Binding a bacterial head-tail adaptor protein with a nanobody

The target is a head-tail adaptor protein from bacteria, possibly a single domain of it. The site consists mostly of beta strands, with a few loop residues, and the binder is a 119-residue nanobody.

Target sequence: MKTAIRAGQLKHVGVIKEASYTITGQPGDYITLFSSRFGIDKEAVSKVDEENNTGNKKSLSLFARYNNKIQNGQALFIFGNLYKISELDNEGFENRRLNLTITQI

Starting nanobody: QVQLVESGGGLVQAGGSLRLSCAASGSTSNIDSMGWYRQAPGKQRELVAAINTGGSVLYADSVKGRFTISRDNAKNTVYLQMNSLKPGDTAVYYCNLFQLAPEGVDEYWGQGTQVTVSS

This is the structural model for those sequences.
């Protein structure tokens, strides 16, 4: 097993959401599917801090235990903001660790 | 501390209609989305339809145009109008609900109601 996740590393709760539609078929708000726990890569946190961000940051790198219900194109509400999941990486294709790139909407 | 009670299931001929209801009771503040799932024997539970407080909806492809989800926020009740029913719609239908919580959402499920569509 290449990279194990300890429970203490998954500190942050996020809510996974799916795209929805109005009754006329126009894009609607996202609809909650489930919640899960996520960790932040220390390197990614340092990058965010170095941007000296005023809330304009574009993306974050997270990790989680593998979950096949987490998919590209879904939204993630976490850290008080709504993000789109832009990249998913099933590390080593082993179904153990999922790496995510999320981009603020 | 939320209880969900489904009703409206039963036996119906193909082409017929049923309306399912699901009422939430208990500590019902901060309800987010509500939805319907179904499970046929030998199959995994699948999403049928979901609706948020603002009325945006999500349908499974297999039911689009035939089923309509709606919601009465004042009564914390969600409905599923099922028209043009087919034998393949036979399943136990479960209501679910998400409630906002400090650590994401809490998820609640009803007991299920049987829908049987005869040919």
């Amino acid at each position: 097993m290449k990279t194990a996740i300890r429970a203490g590393q998954l500190k942050h709760v996020g809510v996974i959401k799916e795209a929805s539609y109005t009754i006329t078929g126009q894009p609607g708000d996202y609809i909650t599917l489930f919640s899960s726990r996520f960790g932040i890569d220390k390197e990614a946190v340092s990058k965010v801090d170095e941007e000296n961000n005023t809330g304009n940051k574009k993306s974050l790198s997270l990790f989680a235990r593998y979950n096949n219900k987490i998919q590209n194109g879904q939204a993630l509400f976490i850290f008080g903001n709504l993000y789109k999941i832009s990249e998913l990486d099933n590390e080593g294709f082993e179904n153990r660790r999922l790496n995510l790139t999320i981009t603020q909407i | 501390q939320v209880q969900l009670v489904e009703s409206g299931g039963g036996l119906v001929q193909a082409g017929g209609s049923l309306r399912l209801s699901c009422a939430a009771s208990g500590s019902t503040s901060n309800i987010d989305s509500m939805g319907w799932y179904r499970q046929a024997p030998g199959k995994q539970r699948e999403l049928v339809a979901a609706i948020n407080t603002g009325g945006s909806v999500l349908y499974a492809d297999s039911v689009k145009g035939r089923f309509t989800i709606s919601r009465d926020n004042a009564k914390n009740t969600v409905y599923l109008q099922m028209n043009s029913l087919k034998p393949g719609d036979t399943a136990v239908y479960y209501c679910n609900l998400f409630q906002l919580a400090p650590e994401g959402v809490d998820e609640y499920w009803g007991q299920g109601t049987q829908v049987t569509v005869s040919s």

All structures and binding outcomes here are computed rather than measured. Residues are numbered sequentially along each chain, without an antibody scheme. Every edit is to the binder, and each mutant is made from the running best and compared with it.

Does isoleucine in place of both Val57 and Phe98 reduce binding to the target?

Result: Yes, predicted binding falls sharply, with no reliable pose. Val57 in CDR2 makes a backbone hydrogen bond with target Tyr21, while Phe98 in CDR3 rests against target Thr32, Leu33 and Phe34. Isoleucine may fit that patch poorly, but the edits are not tested separately.

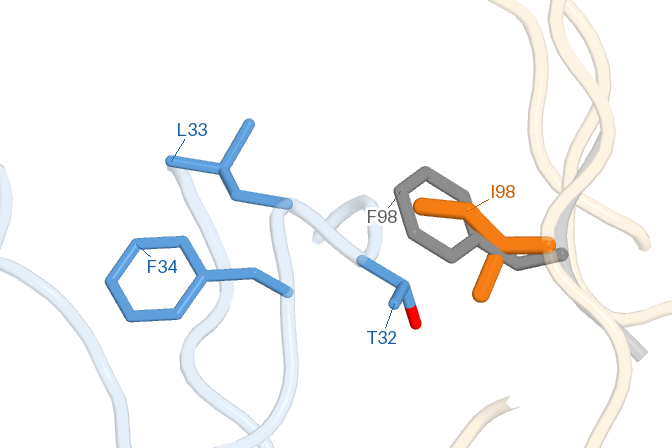
Isoleucine in place of Phe98, with the old side chain gray, the new one orange, and target Thr32, Leu33 and Phe34 blue. Each close-up shows one of several predicted models, with close polar atoms joined by dashes; the text follows the consensus of the predictions, so the two can differ.

Is binding preserved, improved, or reduced with phenylalanine in place of Asn52?

Result: Greatly reduced, in the prediction. Asn52 in CDR2 lies against target Ile31. The mutant cannot be placed with confidence, perhaps because a large, wholly nonpolar ring suits this spot poorly.

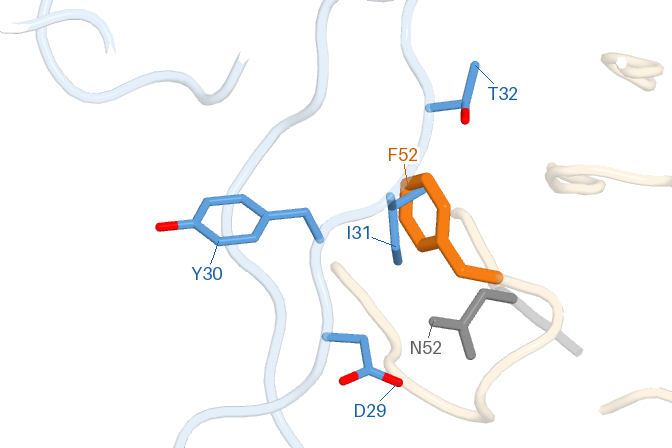
Phenylalanine in place of Asn52, with target Asp29 and Ile31.

Would isoleucine in place of Ser33 and leucine in place of Phe98 make the binder better?

Result: Probably not; it looks far worse. Ser33 in CDR1 only grazes target Ile31 and Thr32, whereas the Phe98 ring covers target Thr32 through Phe34. Without a credible pose, either edit could be responsible.

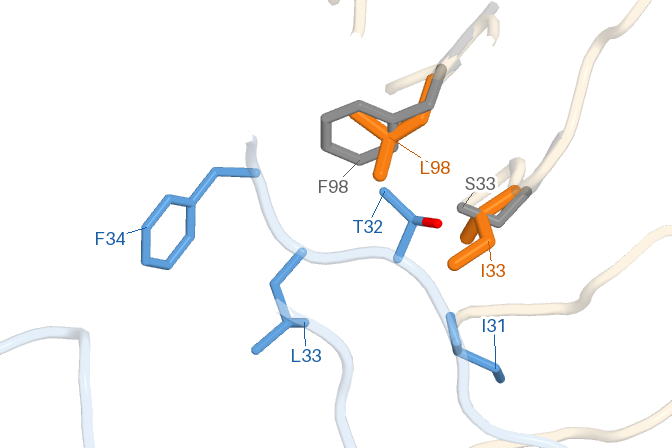
Isoleucine in place of Ser33 and leucine in place of Phe98, with target Ile31 through Phe34.

If asparagine went in place of Ser33 and methionine in place of Val57, would the complex be more or less stable?

Result: More stable, as modelled, and both edits are carried forward. Asn33 reaches farther than serine, meeting target Ile31 and Thr32 and hydrogen bonding to the latter's backbone. Met57 keeps the backbone bond with target Tyr21 and adds nonpolar contact with target Ile23. Either or both may help.

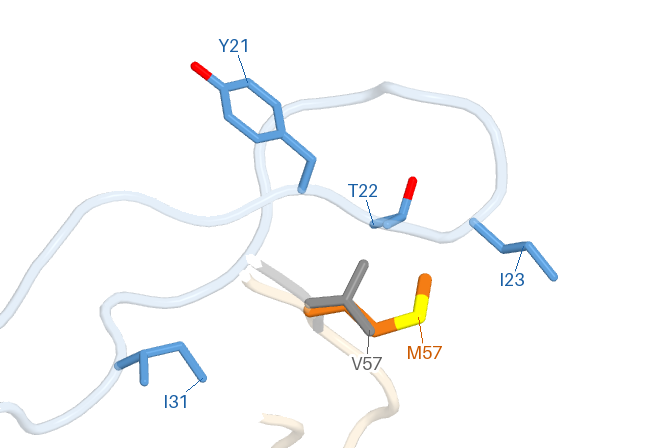
Methionine in place of Val57, with target Tyr21 and Ile23.

Is the mutant with isoleucine in place of Met57 a stronger binder than the running best?

Result: No, it is predicted to be equivalent, so Met57 stays. The backbone bond with target Tyr21 survives, while the contact with target Ile23 disappears and so seems dispensable.

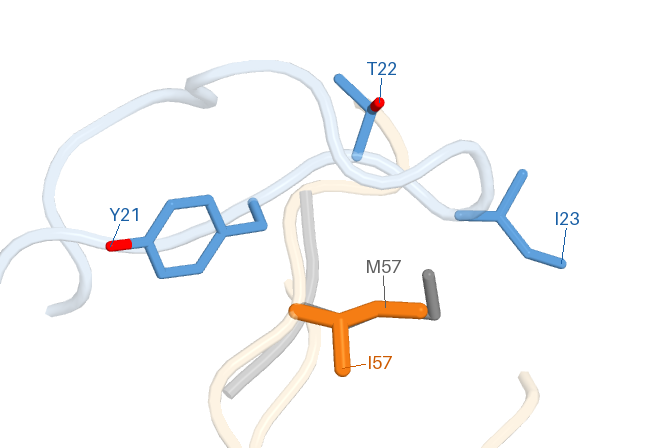
Isoleucine in place of Met57, with target Tyr21 through Ile23.

Does threonine in place of Asp32, with aspartate in place of Leu58, reduce binding?

Result: Yes, computed binding drops steeply, and the pose becomes uncertain. Asp32 hydrogen bonds to target Thr32, and Leu58 lies against target Glu18 and Ile31. An aspartate might be repelled by that glutamate, though replacing Asp32 could also matter.

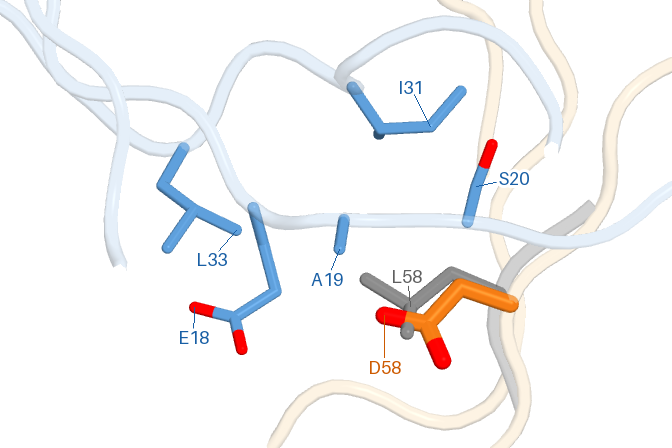
Aspartate in place of Leu58, with target Glu18 and Ile31.

Is binding preserved, improved, or reduced with serine in place of Gly55 and phenylalanine in place of Leu58?

Result: Much reduced, by prediction, with no dependable pose. Gly55 only brushes target Tyr21 and Thr22, but its flexibility may help CDR2 turn. Alternatively, phenylalanine may crowd the space leucine fills beside target Glu18 and Ile31.

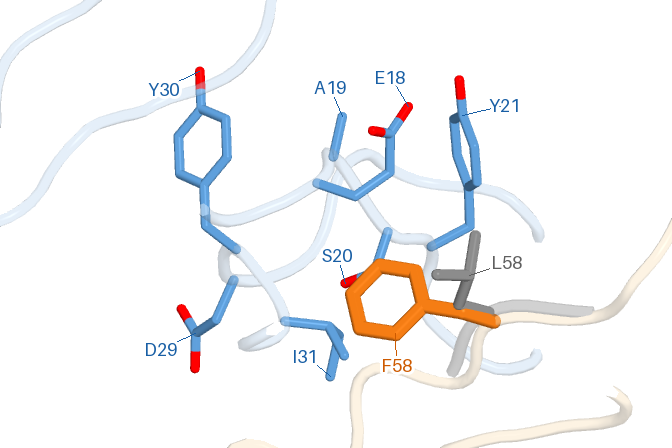
Phenylalanine in place of Leu58, with target Glu18 and Ile31.

Would proline in place of Ala50 make the binder better?

Result: Probably not; it looks unchanged, and Ala50 stays. Proline makes fuller contact with target Ile31 than alanine does, without evident benefit.

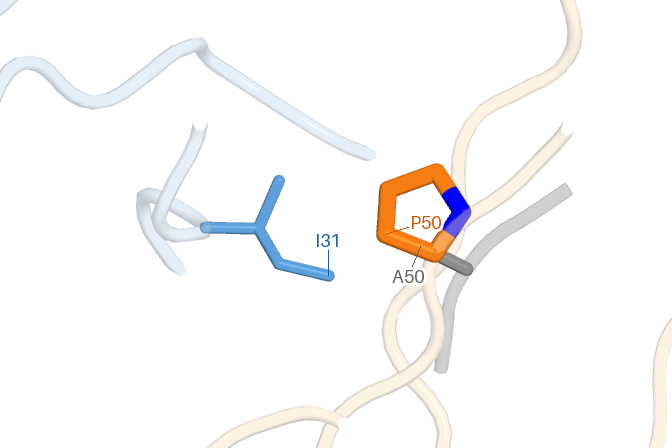
Proline in place of Ala50, with target Ile31.

If serine went in place of Met57 and lysine in place of Glu103, would the complex be more or less stable?

Result: Less stable, in the model. Ser57 loses both the backbone bond with target Tyr21 and the contact with target Ile23, and binder Ser56 lets go of target Gly28 and Asp29. This loosening may outweigh a new hydrogen bond from binder Asn33 to target Thr32. Binder residue 103 merely skims target Val13 with either charge.

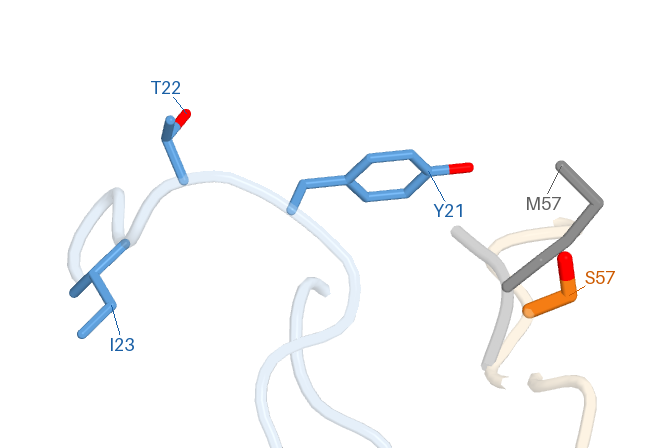
Serine in place of Met57, with target Tyr21 through Ile23.

Is the mutant with aspartate in place of Ala50 and phenylalanine in place of Asn52 a stronger binder than the running best?

Result: No, it is predicted to be far weaker, with no trustworthy pose. Asn52 now hydrogen bonds to target Asp29, which a phenylalanine side chain cannot do. Asp50 would also put a charge beside the target's nonpolar Ile31.

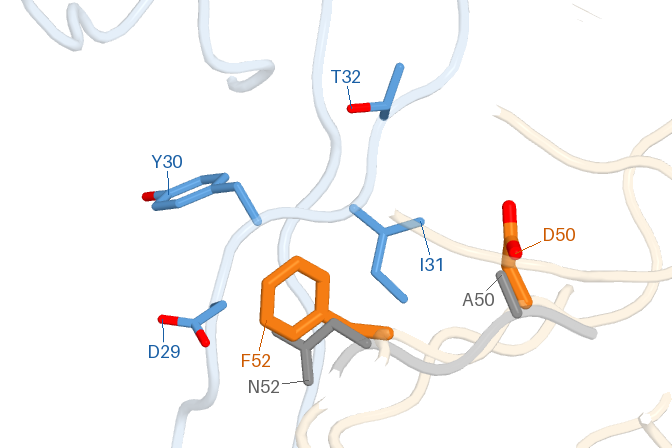
Aspartate in place of Ala50 and phenylalanine in place of Asn52, with target Asp29 and Ile31.

Does tyrosine in place of Asn33 reduce binding?

Result: Yes, severely, in the prediction. Asn33 fits against target Ile31 and Thr32 and bonds to the latter's backbone. Tyrosine may be too bulky to do likewise, though no reliable pose shows this.

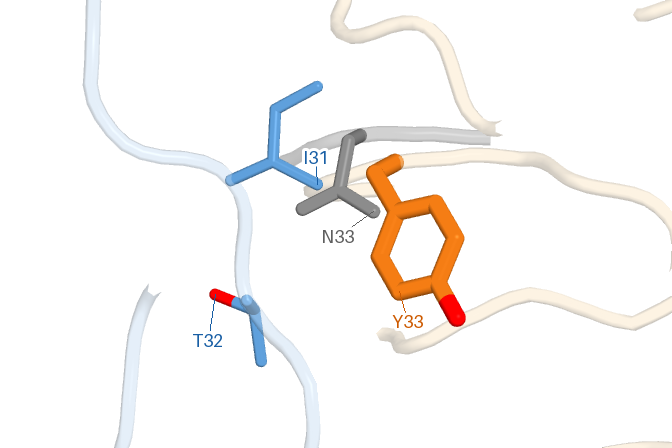
Tyrosine in place of Asn33, with target Ile31 and Thr32.

Is binding preserved, improved, or reduced with proline in place of Phe98?

Result: Improved, as computed, and Pro98 is kept. Like phenylalanine, it contacts target Thr32 and Leu33. Elsewhere, binder Gln44 in the framework meets and hydrogen bonds to target Asn68, and binder Val105 reaches target Phe34, while binder Ser56 releases target Gly28 and Asp29. The compact, rigid proline may let the nanobody settle differently.

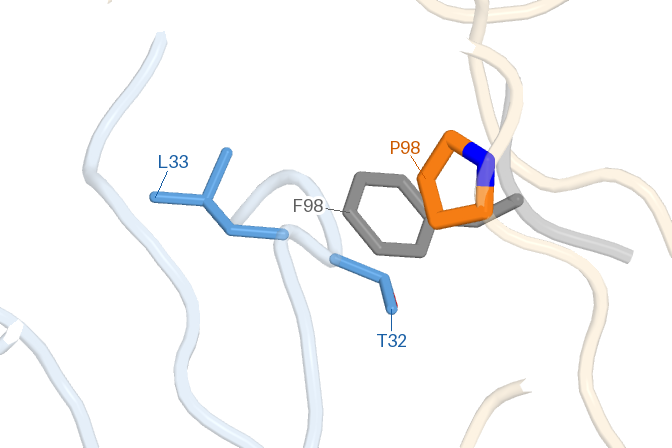
Proline in place of Phe98, with target Thr32 and Leu33.

Would leucine in place of Asp32 and methionine in place of Asn33 make the binder better?

Result: Probably not; it looks much worse and finds no convincing pose. Both original residues hydrogen bond to target Thr32, so nonpolar replacements probably strip CDR1 of its polar anchors.

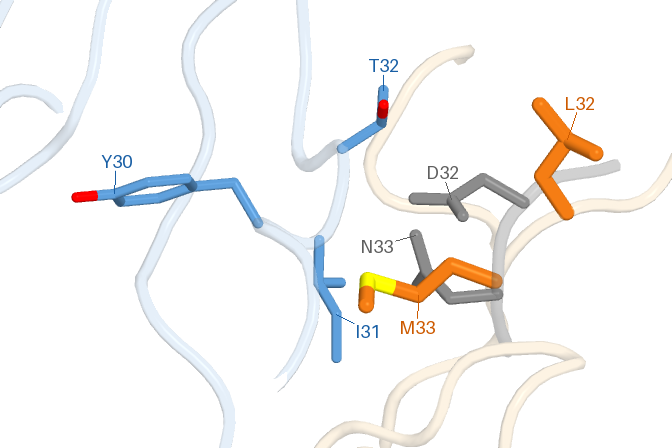
Leucine in place of Asp32 and methionine in place of Asn33, with target Tyr30 through Thr32.

If valine went in place of Met57 and leucine in place of Pro98, would the complex be more or less stable?

Result: Far less stable, by prediction. Val57 keeps the bond with target Tyr21 but misses target Ile23, and Leu98 still meets target Thr32 and Leu33. However, binder Gln44 loses its packing against target Asn68, and binder Glu107 loses contact with target Phe34 and a salt bridge with target Lys69. These distant losses suggest that the nanobody shifts.

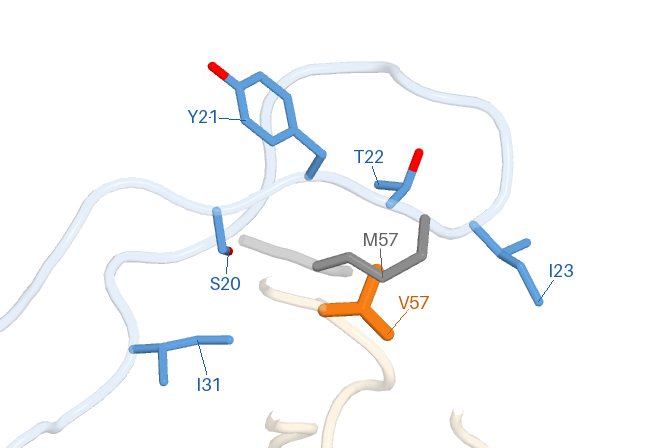
Valine in place of Met57, with target Tyr21 and Ile23.

Is the mutant with glutamate in place of Asp32 and histidine in place of Asn52 a stronger binder than the running best?

Result: Yes, it is predicted to be stronger, and both edits are kept. The longer Glu32 forms a salt bridge with target Lys17 and still hydrogen bonds to target Thr32, though no longer to its backbone. His52 trades contact with target Ile31 for packing and a hydrogen bond with target Asp29, as a polar ring can. Binder Ser56 also gains a bond to target Ser20. Neither edit can be credited alone.

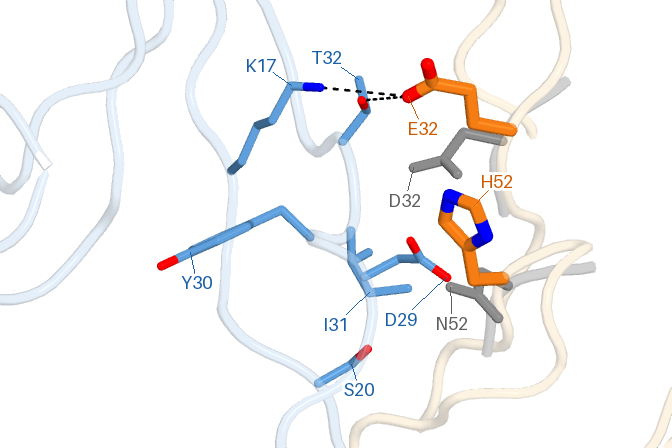
Glutamate in place of Asp32 and histidine in place of Asn52, with target Lys17, Asp29 and Thr32.

Does serine in place of Gly54, with lysine in place of Ser56, reduce binding?

Result: Yes, modelled binding falls. Target Asp29, scarcely touched by the glycine, gains a hydrogen bond from Ser54 and a salt bridge from Lys56, but loses its bond with binder His52. The bonds from Ser56 to target Ser20 and the Asp29 backbone also go, so the old network may be worth more than the new one.

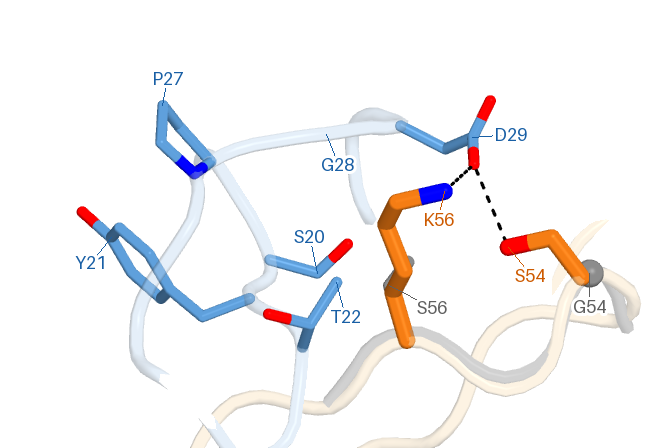
Serine in place of Gly54 and lysine in place of Ser56, with target Ser20 and Asp29.

Is binding preserved, improved, or reduced with aspartate in place of Met57?

Result: Sharply reduced, as computed, leaving the pose unresolved. Aspartate is charged and disfavors strand geometry, so it may upset both the contact with target Ile23 and the backbone pairing with target Tyr21.

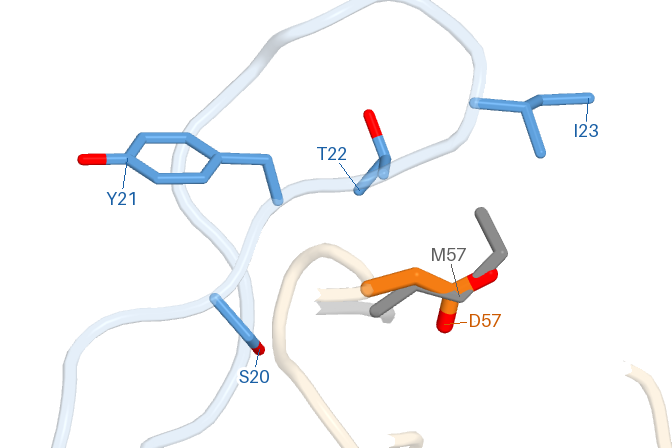
Aspartate in place of Met57, with target Tyr21 and Ile23.

Would valine in place of Pro98 make the binder better?

Result: Probably not; it looks unchanged, and Pro98 stays. The similarly compact valine keeps the contact with target Thr32. Binder Glu32 loses its bonds to target Lys17 and Thr32, and the contacts do not explain why this costs so little.

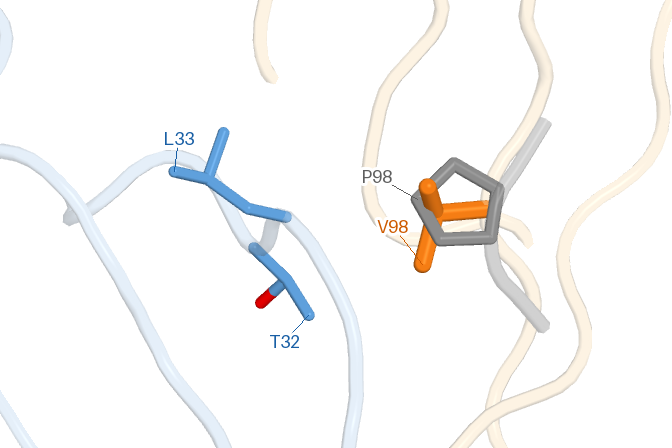
Valine in place of Pro98, with target Thr32 and Leu33.

The best design overall carries Glu32, Asn33, His52, Met57 and Pro98. It has a confidently modelled interface and is predicted to bind far better than the starting nanobody.

Final nanobody: QVQLVESGGGLVQAGGSLRLSCAASGSTSNIENMGWYRQAPGKQRELVAAIHTGGSMLYADSVKGRFTISRDNAKNTVYLQMNSLKPGDTAVYYCNLPQLAPEGVDEYWGQGTQVTVSS

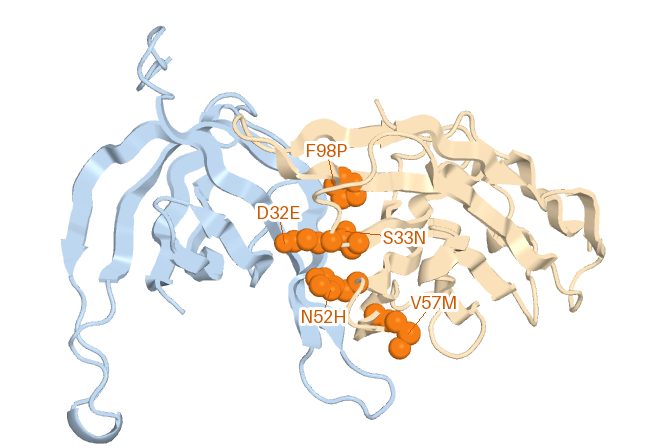
The final complex, with the target pale blue, the binder pale orange, and side chains that differ from the start as orange spheres.

Against this target, the predictions favor polar side chains in CDR1: an acid at binder position 32, facing target Lys17 and Thr32, and asparagine at 33, bonding to the target backbone. In CDR2 they favor a hydrogen-bonding residue such as histidine at 52 facing target Asp29, serine at 56, methionine or isoleucine at 57 with its backbone paired to target Tyr21, and leucine at 58. In CDR3 they favor compact proline or valine at 98. Unchanged binder residues complete the interface: Gln44 bonds to target Asn68, Glu103 pairs with target Arg37, and Val105 and Glu107 lie against target Phe34.

The predictions disfavor tyrosine at binder position 33, phenylalanine at 52 and aspartate at 57. Nonpolar residues at 32 and 33, lysine at 56, serine at 57, aspartate or phenylalanine at 58, and leucine or isoleucine at 98 also look risky, although that evidence comes only from paired edits.